Designing a minibinder against a Micrococcales phosphatase domain protein

The target is a phosphotyrosine protein phosphatase I domain-containing protein from Micrococcales.

Target sequence: MSRRSRRSVPPVAVLTVCTGNICRSPLAEQMLRMRLRDDPRFEIGSAGLHAVVGAPMDPDAATQLRAHGGDPAGLIGEQLADEHADAADLILTMTRGQRDEVVRRHPRAARRTFTLAEFAALAGSGDIDRAADPRAVIDQAGRSRSTVRLTEDQDVPDPIDATAEVHAVVASQIVGLVDTIVRTLR

Starting minibinder: MEELIEEVKRLLAEFDSKDPKDLREELREIEEALDSIDDEDDEEEKWEKKILKYLIKVLRSEIEEKLAKQ

In silico complex, binder last:
Amino acid sequence: MSRRSRRSVPPVAVLTVCTGNICRSPLAEQMLRMRLRDDPRFEIGSAGLHAVVGAPMDPDAATQLRAHGGDPAGLIGEQLADEHADAADLILTMTRGQRDEVVRRHPRAARRTFTLAEFAALAGSGDIDRAADPRAVIDQAGRSRSTVRLTEDQDVPDPIDATAEVHAVVASQIVGLVDTIVRTLR
Amino acid sequence: MEELIEEVKRLLAEFDSKDPKDLREELREIEEALDSIDDEDDEEEKWEKKILKYLIKVLRSEIEEKLAKQ
Repeated sequence: MSRRSRRSVPPVAVLTVCTGNICRSPLAEQMLRMRLRDDPRFEIGSAGLHAVVGAPMDPDAATQLRAHGGDPAGLIGEQLADEHADAADLILTMTRGQRDEVVRRHPRAARRTFTLAEFAALAGSGDIDRAADPRAVIDQAGRSRSTVRLTEDQDVPDPIDATAEVHAVVASQIVGLVDTIVRTLR
Repeated sequence: MEELIEEVKRLLAEFDSKDPKDLREELREIEEALDSIDDEDDEEEKWEKKILKYLIKVLRSEIEEKLAKQ
């Protein structure tokens, strides 16, 4: 059994994005980290379009992260900057509006910016060669974007001001989308 | 709305140095001030109100946890 060459290729950088970076994108980030924890090809981060910088995860969202096996300790909001957008190989937003705003602010990121639902749909289609390496999968998804039509009900709504029950529904939605995405990226 | 947001942020920063019963009273005053603010159609003001409610939730959670240990 041969040993693999050390660190000749940088990791695929995945960035999850929502508005505040306190509810949705940290949950998606942590679920991706957990599902990909044994795969050194990936680095996962998150940021917010209008972040509550330095603030901890929302307590109701943190409860949901714990319910799904994660640990919210030390998670803090970060503002999306050019550095994040430039470094990311894949940007995953919660809504179409957020995707459009990321692209408006960072036009060079357009081909690698998707909603969670959009990328999950593309990843689950027959148009993606799952044997391809992760960067090739992302590139194929970008070229195949027009094959998927999103509707409003596929956006992951903002639970920030909502009940614990809404937080649970939103968390389950994110986890399902992340599981689909991980199956494709592995 | 910005003044209330900054007040909660200040209380969070001072949390370890203050009596949680005093923090609870200051939080109650902030909640009353928030209740007196009319709803706005401005998207920036709506977002600020959501941030304020979130920060209040964080501070309340921390206060209750500290009091439960007393």

All structures and binding changes described here are computed predictions, not experimental observations.

In the first step the binder carries Tyr54Ala, which is predicted to underperform the baseline, the starting design, in binding the target. From helix 3, the tyrosine lies against the target's Ile22, Val52, Ala55, Asp58 and Ile160 and hydrogen-bonds to the backbone of Pro56. Alanine reaches only Ile160. Neighbouring binder residues pick up some packing, but apparently too little to replace a broad ring with a polar tip. Tyr54 stays.

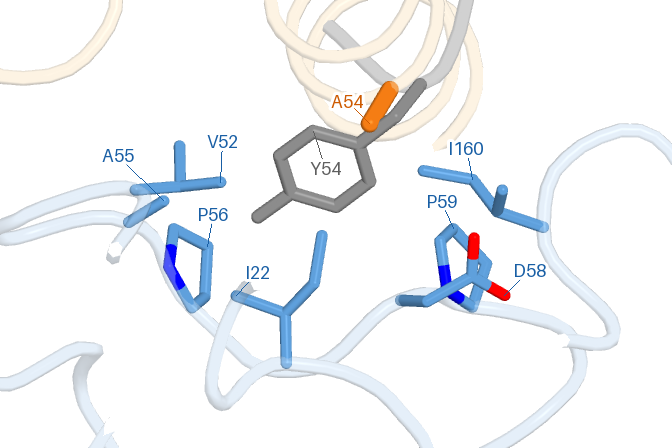
Tyr54Ala, with the old side chain in gray, the new one in orange and target residues, including Ile22, Pro56 and Ile160, in blue. Each close-up shows one of several predicted models, with close polar atoms joined by dashes; only those that persist from model to model count as bonds in the text.

By the model's reckoning, the Lys21Glu variant is about as good a binder as the baseline. Neither side chain at this helix 2 position settles against the target, which probably explains why reversing the charge matters so little. The binder's Lys57 gains a hydrogen bond to the backbone of target Ile160, without evident benefit, and the substitution is not kept.

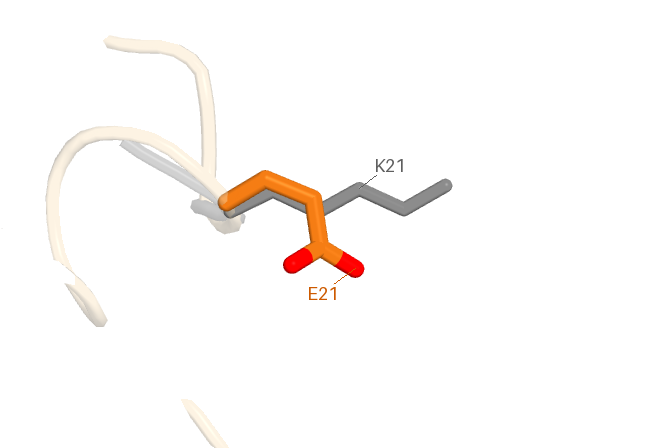
Lys21Glu, with no target residue near enough to draw.

With Lys50Met, in helix 3, predicted affinity falls below the baseline. Methionine rests on the target's Ile160 just as lysine does, but the binder's Trp47, a turn away, loses its packing against target Thr19, Gly20 and Ile160. New hydrogen bonds from Trp47 and Lys57 to the target backbone do not seem to compensate for unseating that large ring, so lysine remains.

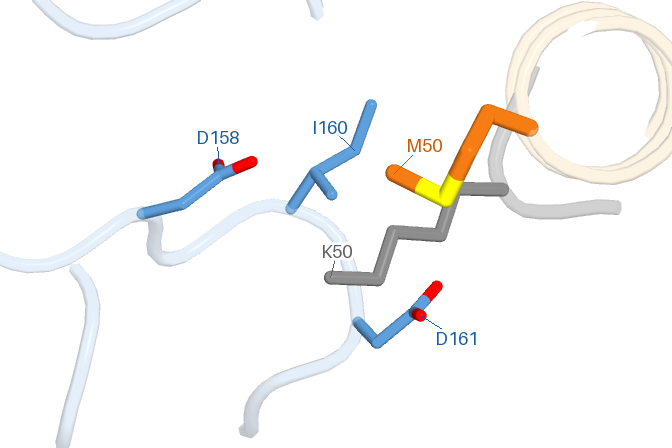
Lys50Met beside the target's Asp158, Ile160 and Asp161.

Next the binder carries Lys53Tyr, which roughly matches the baseline in modelled binding. This helix 3 residue trades a salt bridge with the target's Asp161 for packing against the same aspartate, while binder Lys50 finds a salt bridge to target Asp158. The gains and the loss may simply cancel. The baseline keeps Lys53.

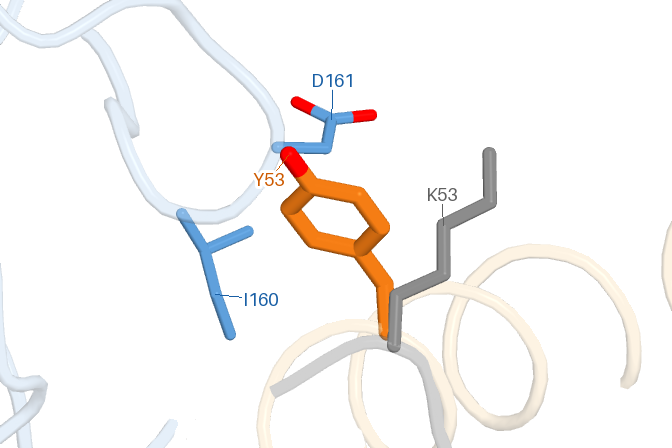
Lys53Tyr next to the target's Ile160 and Asp161.

The model rates the Ile30Thr variant a stronger binder than the baseline. Position 30, in helix 2, has no lasting contact with the target before or after, so the effect looks indirect. Binder Leu12 now meets target Ala55 and Pro56, and binder Lys50 pairs with target Asp158, while the binder's Tyr54 and Val58 let go of target Val52 and Pro56, respectively. Perhaps the smaller side chain lets the helices settle differently. This variant becomes the baseline.

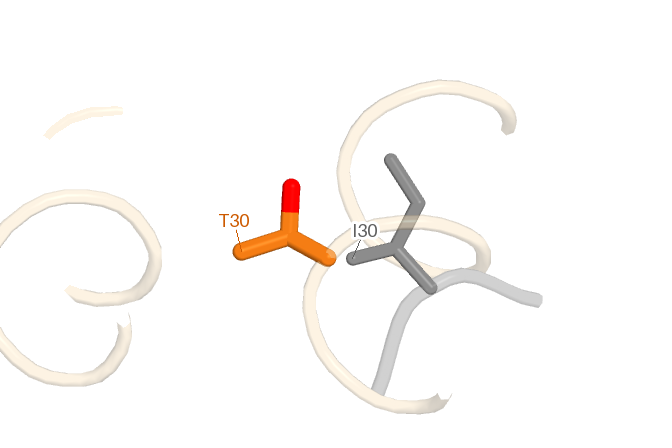
Ile30Thr, with no target residue within drawing range.

With Lys9Glu, in helix 1, computed affinity improves over the baseline. Lysine merely leans on the target's Val53, whereas glutamate packs against both Val52 and Val53 and hydrogen-bonds to the Val53 backbone. A carboxylate can accept a bond from a backbone amide, which lysine's amine cannot. That may draw helix 1 in, since binder Met1 now touches target His50 and binder Ile5 touches target Val52. Glu9 is carried forward.

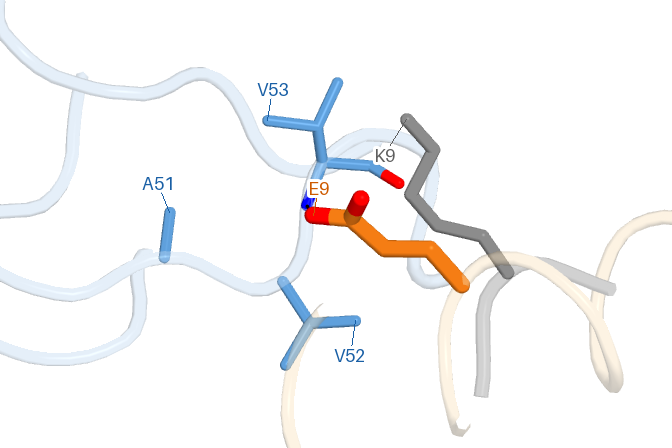
Lys9Glu alongside the target's Ala51, Val52 and Val53.

Here the binder carries Ile5Val, which is expected to bind less well than the baseline. The shorter helix 1 side chain still touches the target's Val52, but binder Ile51 no longer does. Binder Trp47 also loses its packing on target Ile160 and the hydrogen bond it has by now formed with the target's His50 backbone. The missing methyl group seems to help seat helix 3, and Ile5 stays.

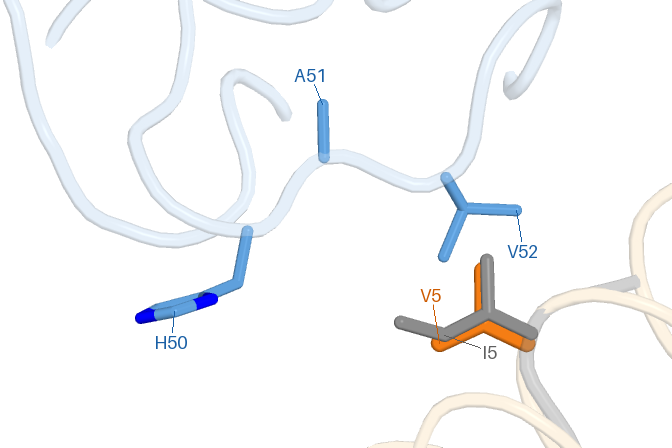
Ile5Val near the target's His50, Ala51 and Val52.

By the model's estimate, Lys50His + Tyr54Val is a far weaker binder than the baseline. In the baseline, Lys50 pairs with target Asp158 and lies along Ile160 and Asp161, while Tyr54 supplies broad packing and a backbone hydrogen bond. The variant cannot be placed reliably on the target, so its contacts are unknown. Both replacements have less reach, but their effects cannot be separated, and neither is kept.

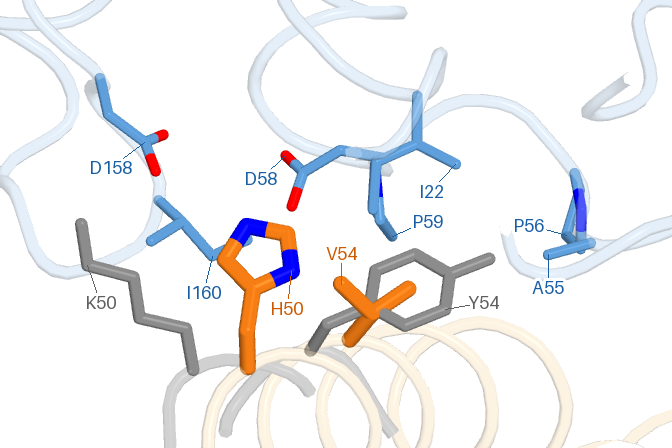
Lys50His + Tyr54Val among target residues including Ile22, Pro56, Asp158 and Ile160.

For Glu9Asn + Lys57Gln, predicted affinity drops far below the baseline. Asn9 preserves the hydrogen bond to target Val53 but not the packing on Val52 and Val53. On helix 3, Lys57 forms salt bridges with target Asp58 and Asp60, touches Pro59 and bonds to the Ile160 backbone; neutral glutamine only rests against Asp161. The binder's Met1, Val8 and Trp47 also lose contacts. Lost charge pairing plausibly hurts, though either substitution could be responsible. Both are discarded.

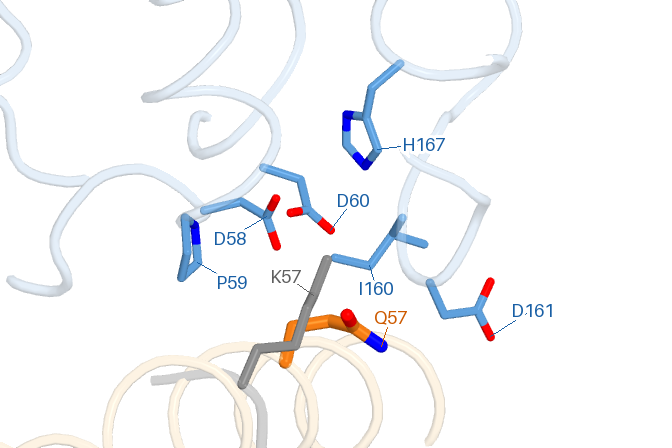
Lys57Gln with target residues including Asp58, Pro59, Asp60 and Asp161.

Now the binder carries Tyr54Phe, which falls short of the baseline in predicted binding. Phenylalanine preserves the ring's contacts with target Ile22, Ala55, Asp58 and Ile160, and both it and binder Val58 gain packing on target Pro56. What disappears is the hydrogen bond to the Pro56 backbone. As the side chains differ only by a hydroxyl, that bond appears to be worth more than the added packing. Tyrosine is retained.

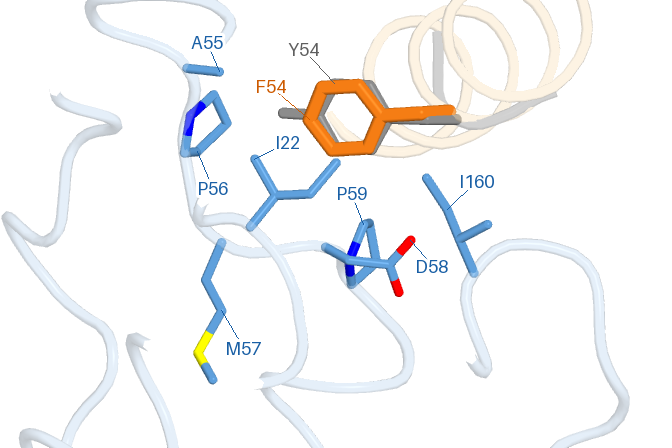
Tyr54Phe surrounded by target residues including Ile22, Ala55, Pro56, Asp58 and Ile160.

The model makes the Lys50Arg variant a much weaker binder than the baseline. Arginine keeps the salt bridge to target Asp158 and the contact with Ile160, but leaves Asp161 and brings its positive charge close to the target's Arg24. Binder Trp47 comes off target Thr19 and Gly20, as it does with methionine here, and binder Ile5 leaves target Val52. Repulsion and a bulkier head group may both contribute, so Lys50 stays.

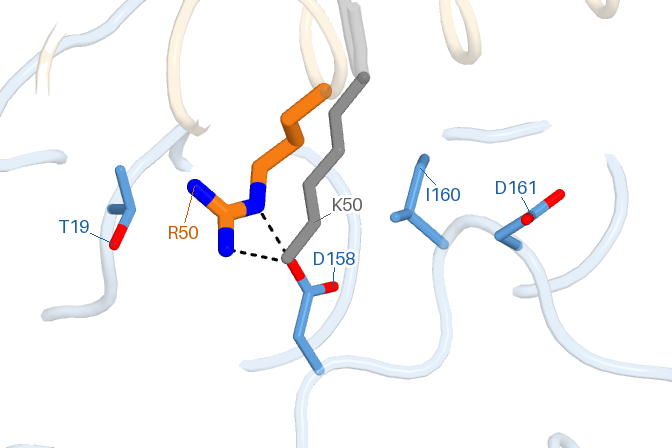
Lys50Arg near the target's Thr19, Asp158, Ile160 and Asp161.

With Val8Ala + Ser61Gln, modelled affinity rises above the baseline. In helix 1, alanine still reaches the target's Val52, as valine does. In helix 3, Ser61 has no stable target contact, whereas the longer glutamine extends to the target's Pro59. That added packing is an attractive explanation, but the smaller residue at position 8 might also help, and neither is tested alone. Both enter the baseline.

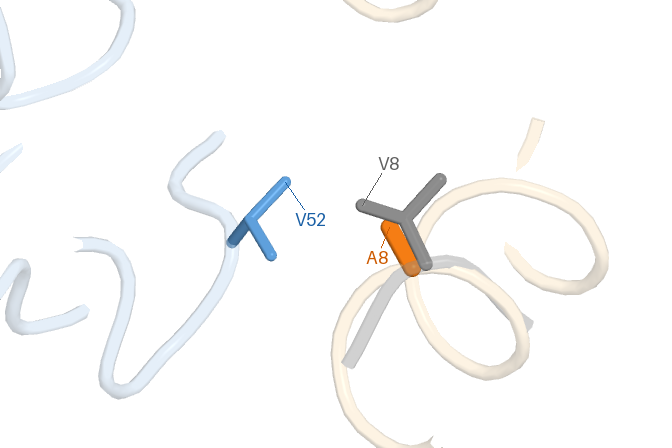
Val8Ala beside the target's Val52.

In this step the binder carries Arg10Glu + Phe15Ile, which is predicted to bind about as well as the baseline. Both positions are in helix 1, but neither engages the target consistently before or after. That is presumably why a charge reversal and the loss of a ring are tolerated together. The pair is not adopted.

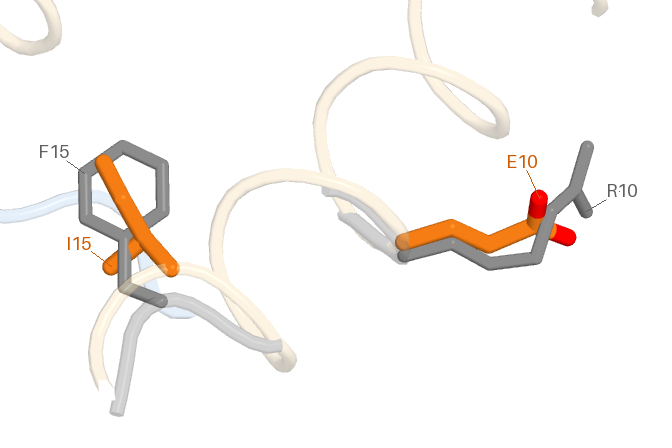
Arg10Glu + Phe15Ile, with no target residue close enough to appear.

By the model's reckoning, Ile51Tyr + Val58Phe binds far more weakly than the baseline. On helix 3, Tyr51 still touches target Val52, while position 58 shifts from target Pro59 to Pro56. Binder Trp47 gains target Val52 but loses Thr19, and the binder's Ile5 and Leu12 lose target Val52 and Pro56, respectively. One or both rings may be crowding helix 1 off the surface it shares with helix 3. The baseline stands.

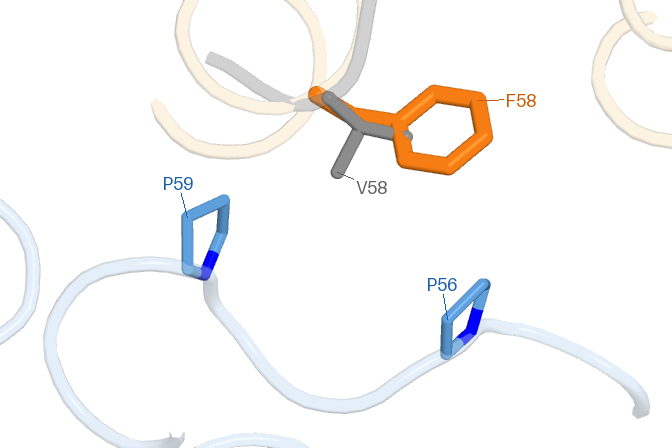
Val58Phe next to the target's Pro56 and Pro59.

With Lys21Ala, predicted affinity stays near that of the baseline. Like lysine and the earlier glutamate, alanine at this helix 2 site makes no persistent contact with the target, suggesting that neither charge nor length matters much here. Lys21 is left in place.

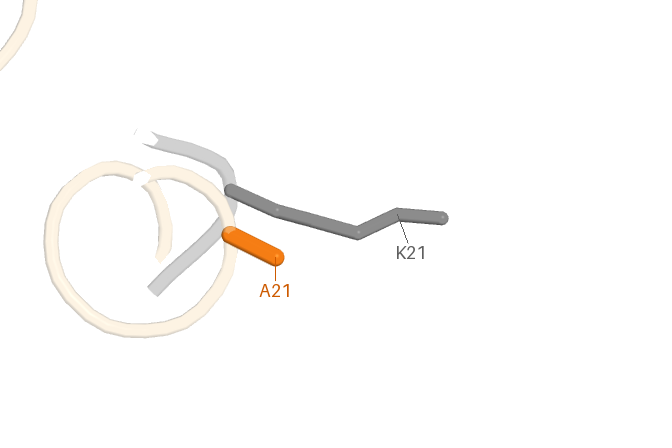
Lys21Ala, with the target too distant for any residue to be drawn.

Here the binder carries Ile51Val, which underperforms the baseline in computed binding. Valine maintains the contact from helix 3 to target Val52, but binder Ala8 loses that same residue and binder Met1 leaves target His50. This mirrors Ile5Val: trimming a methyl group on one helix costs contacts on the other, as though the two fit around Val52 together. Ile51 remains.

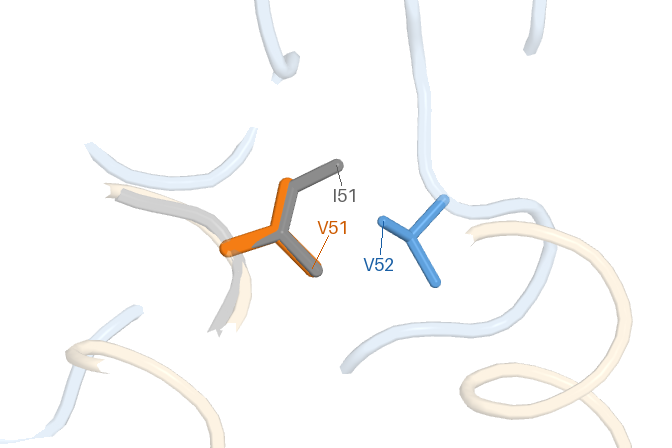
Ile51Val against the target's Val52.

The model judges the Glu31Lys variant roughly as good a binder as the baseline. This is another charge reversal in helix 2, where neither the old nor the new side chain holds on to the target, so there is probably little to gain or lose. It is not carried forward.

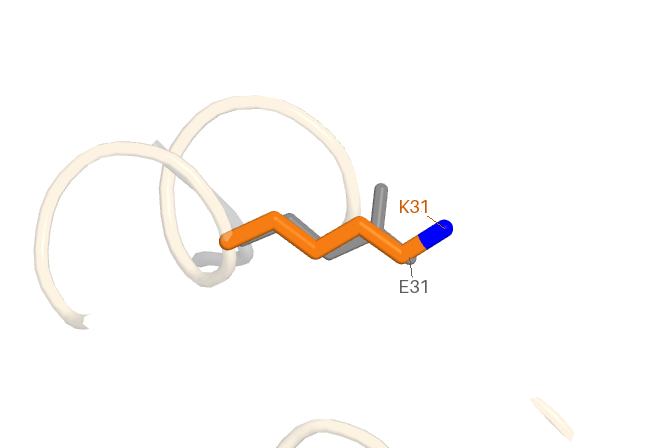
Glu31Lys, with no target residue near enough to show.

For Ile51Ala + Tyr54Gly, expected affinity is greatly diminished versus the baseline. The substitutions cut back the side chain resting on target Val52 and remove the ring that spans Ile22, Ala55, Asp58 and Ile160; glycine may also destabilize helix 3. No trustworthy bound arrangement emerges, so new contacts cannot be described, but the result agrees with the earlier single substitutions at both positions. The pair is dropped.

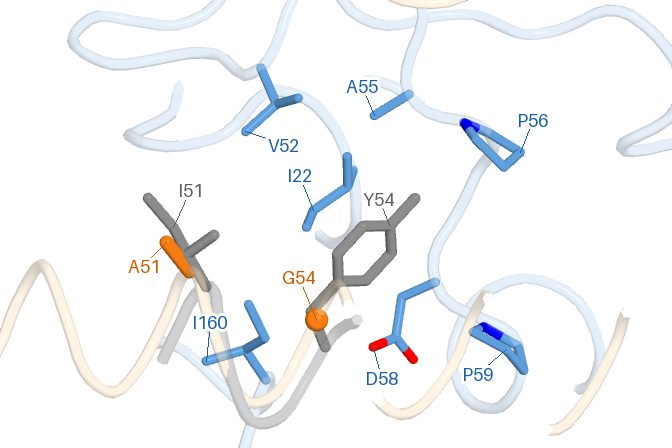
Ile51Ala + Tyr54Gly laid onto the earlier design's pose, with target residues including Ile22, Val52, Pro56 and Ile160.

The best design overall carries Val8Ala + Lys9Glu + Ile30Thr + Ser61Gln. It is predicted to bind far better than the starting design, and its interface is modelled with confidence.

Final sequence: MEELIEEAERLLAEFDSKDPKDLREELRETEEALDSIDDEDDEEEKWEKKILKYLIKVLRQEIEEKLAKQ

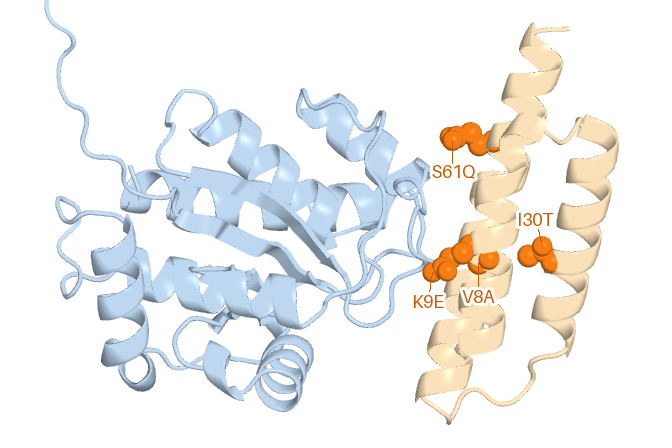
The final complex, with the target in pale blue, the binder in pale orange and the side chains that differ from the start as orange spheres.

The predictions favor a binder that lays helices 1 and 3 across a target surface made mostly of loops. At its centre they favor tyrosine at binder position 54, with a ring for packing and a hydroxyl for the target's Pro56 backbone. Binder Trp47 covers target Thr19, Gly20, His50 and Ile160; it is never substituted, but every step that strips contacts from it fares worse. The target's aspartates are met by binder lysines: Lys50 at Asp158, Lys53 at Asp161, and Lys57 at Asp58 and Asp60. Position 50 prefers lysine to methionine or arginine, position 53 tolerates tyrosine, and the case for Lys57 rests on its contacts and a double substitution.

Around the target's Val52 and Val53, the predictions favor isoleucine at binder positions 5 and 51 and glutamate at 9, with alanine sufficient at 8. The binder's Met1, Leu12, Val58 and Gln61 extend the packing, and Thr30 appears to help indirectly. They disfavor shrinking Tyr54 or either isoleucine, placing arginine near the target's Arg24, and adding aromatic bulk at binder positions 51 and 58 together. The substitutions tried at binder positions 10, 15, 21 and 31 leave predicted binding essentially unchanged.